# Design review: a minibinder against a bacterial purine-nucleoside phosphorylase

The target was a bacterial purine-nucleoside phosphorylase, possibly one domain of it. Its site consisted mostly of loops, with a few strand residues, and faced the first two helices of a 92-residue minibinder.

Target sequence: MEAILVSACLRGVPCRFDGRHKASSEIEEAVAGREVVSFCPEVAGGLATPRRPAELVGGDGHDVLDGTARVVEDTGRDVTAEFVDGARRALAAARHAGCTEALLMPRSPSCGRGVVYDGSFAGELVPGDGVTAALLERNGVAVRPAPGV

Starting binder: MDPERFLFEVENLIENEIVALSQAPSTPETRAQKALLYQIYQAASRLVAKDEDAALRSPSFLAALAEVRQLIESGKVSSDDLRAALREIEAQ

The predicted pose of the binder on its target:
């Protein structure tokens, strides 16, 4: 059975920026019968738990990978390098386990798929992918946003 | 009610409301509502990140969250209502 990469916070690891998780029965049903590889790109990239919220600035995760956008905390701290390193580690984990699919936390600057916050820290959503989602998609790992969160 | 589950439900309601407002026409009122909902979410998350057990045992924090839930579920919430709710959370 093919393994699926899942954001660790959706599997009960309390690694979100606020130190909590988003595990639910809906997530358990979405991955039922599959081997799960749980991964938190932000922690793997060296970020603390808890930590300040961050948003993509100047573009989305594709633009970050291309070097034309950044990931910035609400304090102004640039955390781009940590997000890129975490994305690379997520891809390595997916490749090691043979994952071709990932179920990731929606709207996240790392894991968001299709919709992300726009860098204003004002609740504004725009089309785009997080850094990890973008890297995985570029490398043949199909990313779906987790339901119910 | 279990305070941890309650917080999870309120956070989901806030995020879902931001998504719904983003799918509607953008007006000064809807932009204000989104910004205030986002600020409420971040302020609550900061309190939990500081000391989760203290936050979840605080009757005033839980009451502020209940007010946010009620405002969203009413379907008639204004930016003035959300600003008042934000002030209650920030006072924690």

All structures and binding outcomes here were computed, and none has been measured. Each variant was built on, and compared with, the best design so far, called the baseline.

## Helices 1 and 2 against the target loops

The E11D/A35K variant was predicted to bind far more strongly than the starting design and became the baseline. On helix 1, the shorter Asp11 kept the salt bridge to target Arg20, lost the one to Lys22 and stayed near the like-charged Asp18. On helix 2, Lys35 lay against target Ala122, as alanine had, and added a backbone-to-backbone hydrogen bond with it. Binder Ser45 also gained a hydrogen bond to target Asp18, while binder Glu15 lost its bridge to Lys22. The new hydrogen bonds may have helped, but neither substitution can be credited alone.

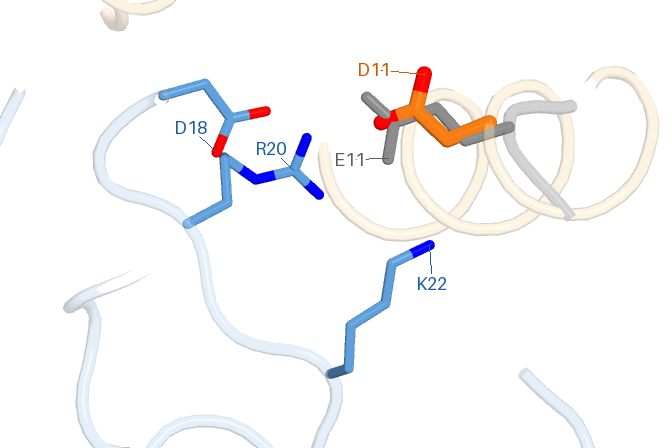
E11D near target Asp18, Arg20 and Lys22, with the old side chain gray, the new one orange and target residues blue. The close-ups each come from a single predicted structure, whose polar contacts are dashed; only those that persist from model to model count as bonds in the text.

K35I appeared to impair modelled binding and was dropped. Isoleucine still touched target Ala122, but the backbone hydrogen bond disappeared, as did contacts from binder Tyr41 and Leu42's predecessor, Gln42, to target Phe17. Since that bond involved only main-chain atoms, lysine may have favored a seating of helix 2 that neither alanine nor isoleucine gave.

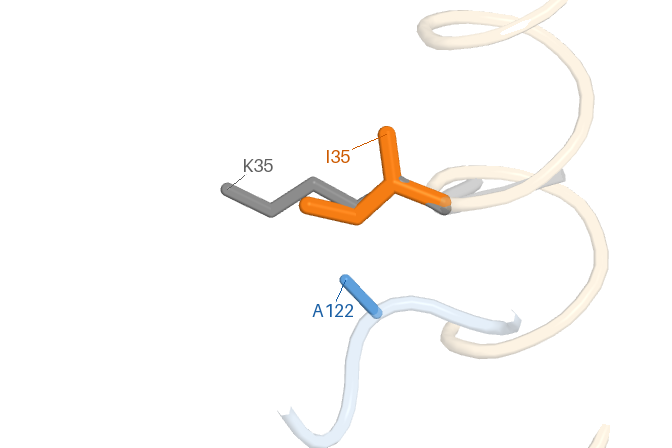
K35I beside target Ala122.

F8N probably made a better binder, by prediction, and joined the baseline. On helix 1, Phe8 had rested against target Lys22, whereas Asn8 hydrogen-bonded to Arg20 and the backbone of His21. A small, neutral amide seemed to suit this polar loop better than an aromatic ring.

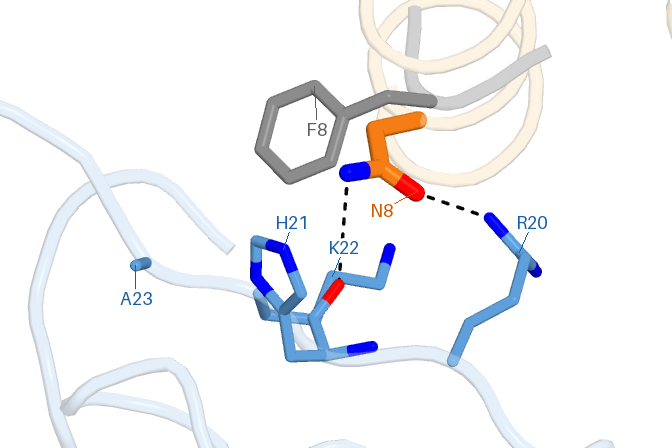
F8N beside target Arg20, His21, Lys22 and Ala23.

## Helix 2 and the scaffold behind it

The K34R/A66G/R87D variant's predicted affinity sank far below the baseline, and it was discarded. Binder Lys34 had formed a salt bridge with target Glu124, while Ala66 and Arg87, on helices 4 and 5, had made no steady target contact. The variant could not be placed reliably on the target, so its contacts offered no explanation. A disturbed salt bridge and a less stable fold were both possible.

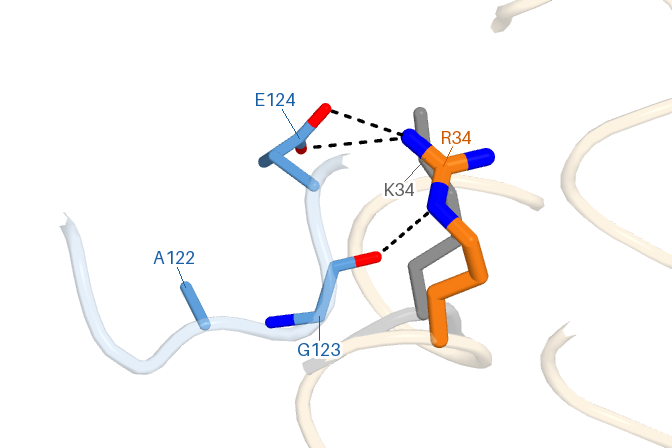
K34R near target Ala122, Gly123 and Glu124.

The Y38N/S45D/R46H variant was expected to bind far more weakly and was rejected. Its position on the target was also uncertain. Binder Tyr38 had hydrogen-bonded to target Glu55 and covered Tyr117, Phe121, Ala122 and Gly123, a surface too broad for asparagine. Asp45 would put a negative charge where serine had bonded to target Asp18, while His46 removed an arginine close to the like-charged target Arg52. The first two substitutions looked the likelier causes, though neither was isolated.

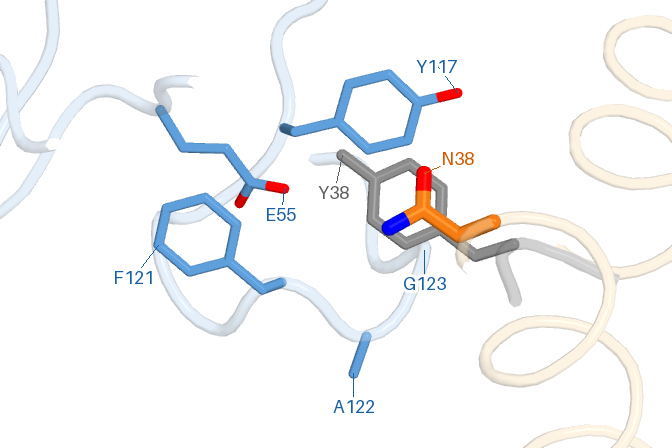
Y38N near target Glu55, Tyr117, Phe121, Ala122 and Gly123.

P28E/Q39L/Q42L appeared to improve computed binding, and all three substitutions entered the baseline. Binder Gln42 had touched target Pro53, and Leu42 packed against both Pro53 and Phe17, plausibly a better match for those nonpolar rings. Positions 28 and 39, also on helix 2, made no steady target contact before or after, although indirect contributions could not be excluded.

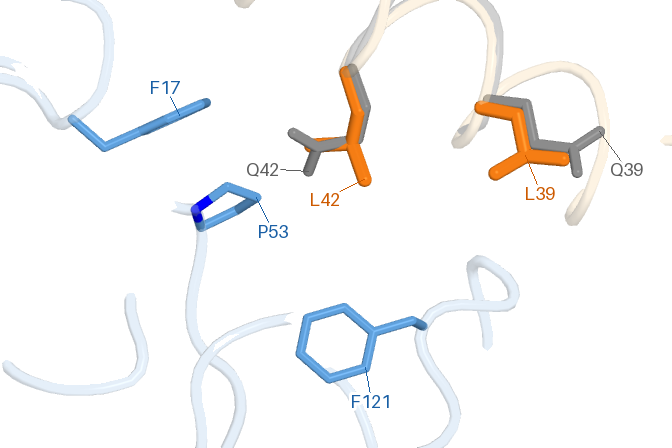
Q42L and Q39L with target Phe17, Pro53 and Phe121.

## The interface rim and the binder's loops

E4I was probably a neutral change in the predictions and was not kept. Glu4, early in helix 1, had only grazed target His21, and isoleucine found no lasting contact. Binder Asn8 picked up packing against target Lys22, without evident benefit.

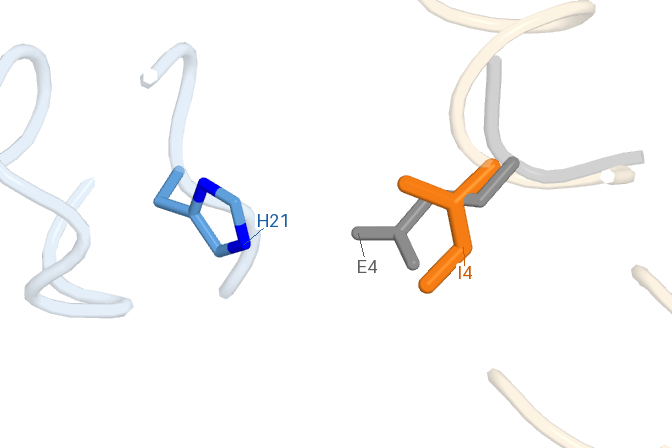
E4I near target His21.

The K76R variant's modelled affinity stayed about level, so the baseline was retained. The substitution preserved a positive charge in a binder loop, where neither side chain engaged the target.

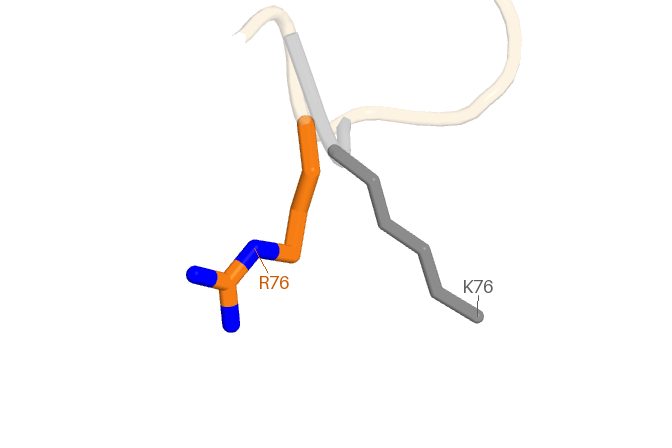
K76R, with no target residue close enough to draw.

The S58N variant was expected to bind on par with the baseline and was set aside. Neither polar residue in this binder loop made steady target contact. Binder Asn12 lost its packing against target Val149, apparently at little cost.

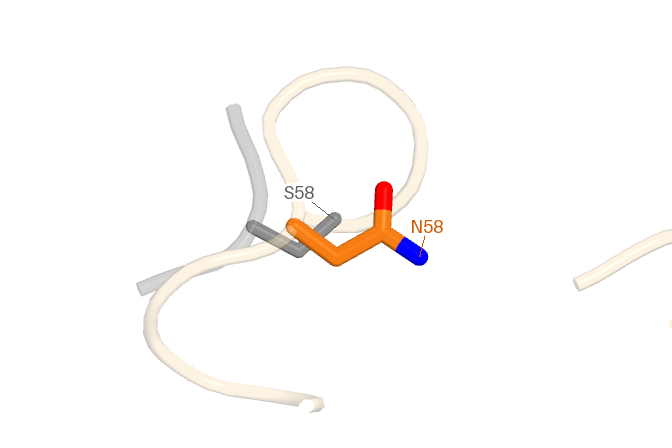
S58N, with no target residue close enough to draw.

## The central face of helix 2 and its neighbors

S45L appeared to impair predicted binding severely and was rejected. Binder Ser45 had fitted against target Phe17 and Asp18 and hydrogen-bonded to the latter. Leucine kept only the Asp18 packing, setting a bulky nonpolar group beside a carboxylate. This single substitution suggested that the position needed a small hydrogen-bond donor.

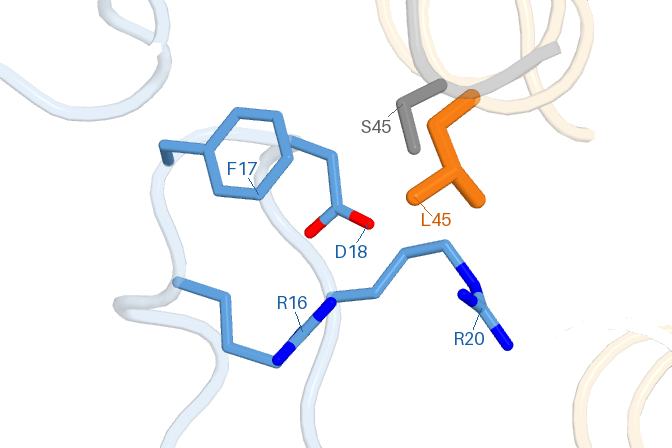
S45L near target Arg16, Phe17, Asp18 and Arg20.

Y38K/S45G probably made a worse binder, as modelled, and was dropped. Binder Lys38 formed a salt bridge with target Glu55 and still touched Ala122 and Gly123, but lost tyrosine's packing against Tyr117 and Phe121. Gly45 only brushed target Phe17 and Asp18, without serine's hydrogen bond. New contacts, including a bridge from binder Arg46 to target Asp74, evidently did not compensate. Either substitution could have caused the decline.

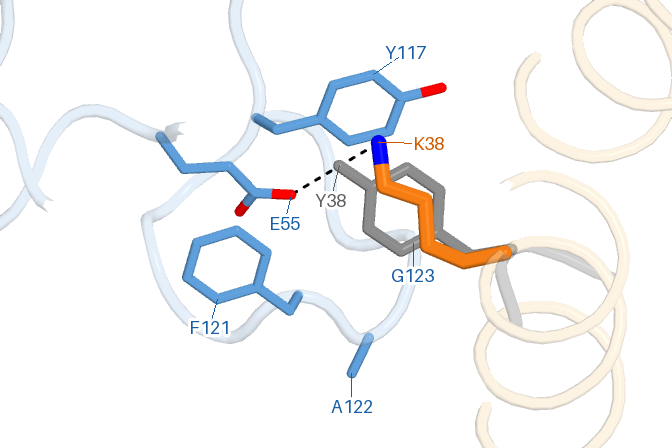
Y38K near target Glu55, Tyr117, Phe121, Ala122 and Gly123.

The E15D/L42M variant's computed affinity fell below the baseline, and it was not adopted. On helix 1, the shorter Asp15 kept the salt bridge to target Arg107 but lost glutamate's packing against it and the hydrogen bond to Tyr117. Met42 touched target Phe17 and Pro53, as leucine had. The contacts pointed to lost reach at position 15, though methionine may have contributed.

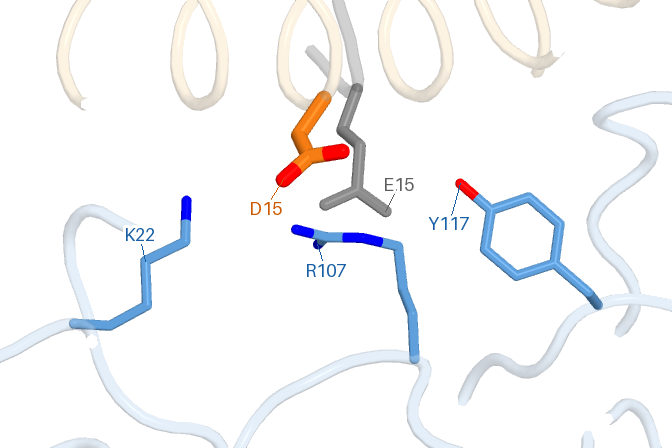
E15D near target Lys22, Arg107 and Tyr117.

The L42V variant was predicted to bind more weakly, leaving leucine in place. Valine touched target Pro53 but no longer reached Phe17, and binder Tyr38 lost packing against target Glu55 and Tyr117. Nonpolar character alone seemed insufficient without the length to span both rings.

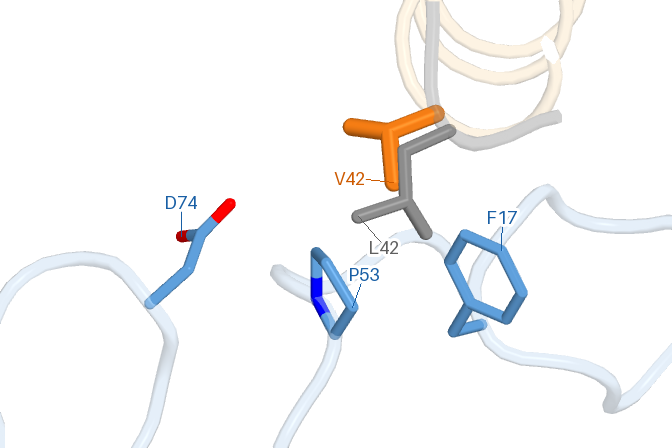
L42V with target Phe17, Pro53 and Asp74.

## The scaffold and helix 1

A44I/A66G/D81N appeared to have little effect on modelled binding and was not carried forward. These binder positions, on helices 2, 4 and 5, made no steady target contact in either form. The tolerance of Gly66 here suggested that A66G alone had not caused the decline of K34R/A66G/R87D.

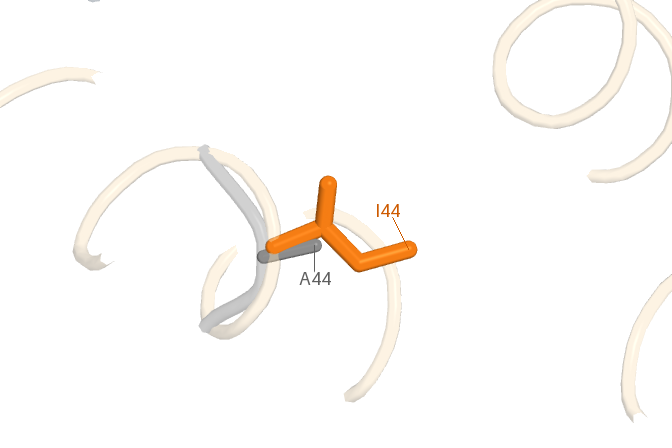
A44I, with no target residue close enough to draw.

N8E probably gave a worse binder, by prediction, and was rejected. Binder Asn8 had hydrogen-bonded to target Arg20, whereas glutamate only skimmed the loop from Arg20 to Ala23. Binder Glu15 regained a bridge to target Lys22 but lost its bond to Tyr117, and binder Asn12 lost its contacts with target Gly148 and Val149. Even beside basic residues, a well-placed amide seemed more useful than a negative charge.

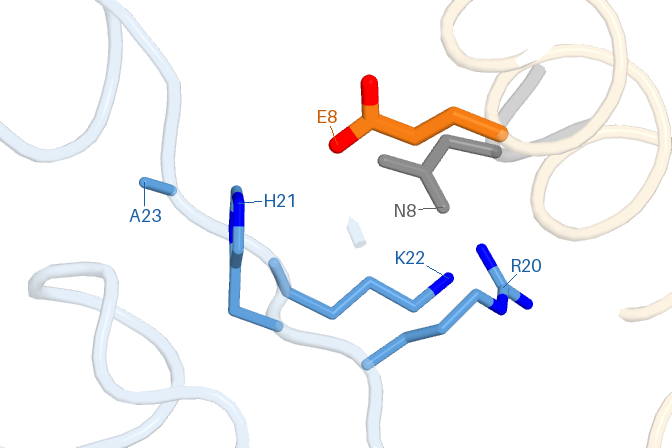
N8E beside target Arg20, His21, Lys22 and Ala23.

## What the target wants from a binder

The best design carried F8N/E11D/P28E/A35K/Q39L/Q42L. It had a confidently modelled interface and was predicted to bind far better than the start.

Final binder: MDPERFLNEVDNLIENEIVALSQAPSTEETRAQKKLLYLIYLAASRLVAKDEDAALRSPSFLAALAEVRQLIESGKVSSDDLRAALREIEAQ

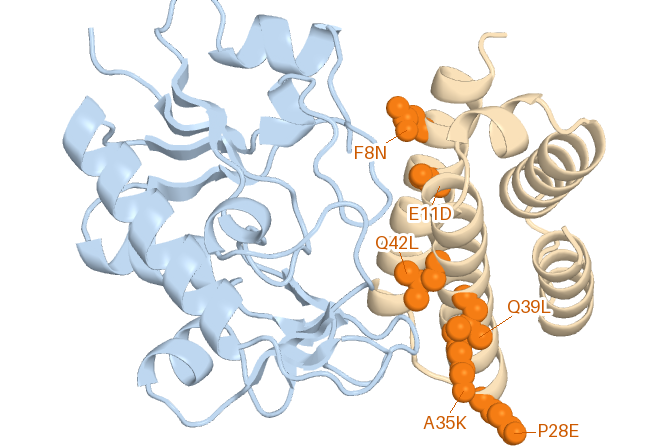
The final complex, with the target pale blue, the binder pale orange and side chains that differ from the start as orange spheres.

On binder helix 1, the predictions favored a small amide at position 8 and an acid at 11, both engaging target Arg20. They also favored a glutamate at 15, long enough to reach target Arg107 and Tyr117. Binder Ile18 and Val19 supplied nonpolar packing against target Leu125 but were never varied.

On helix 2, they favored Lys35 against target Ala122, a broad aromatic such as Tyr38 over target Tyr117 and Phe121, Leu42 across target Phe17 and Pro53, and a small hydroxyl at 45 for target Asp18. Binder Lys34 paired with target Glu124. The evidence for positions 11, 15, 34 and 38 came only from combined substitutions.

The predictions argued most strongly against a bulky nonpolar residue at binder position 45, and also against valine at 42, isoleucine at 35, and phenylalanine or glutamate at 8. Substitutions confined to the rim or to positions away from the target offered no predicted gain.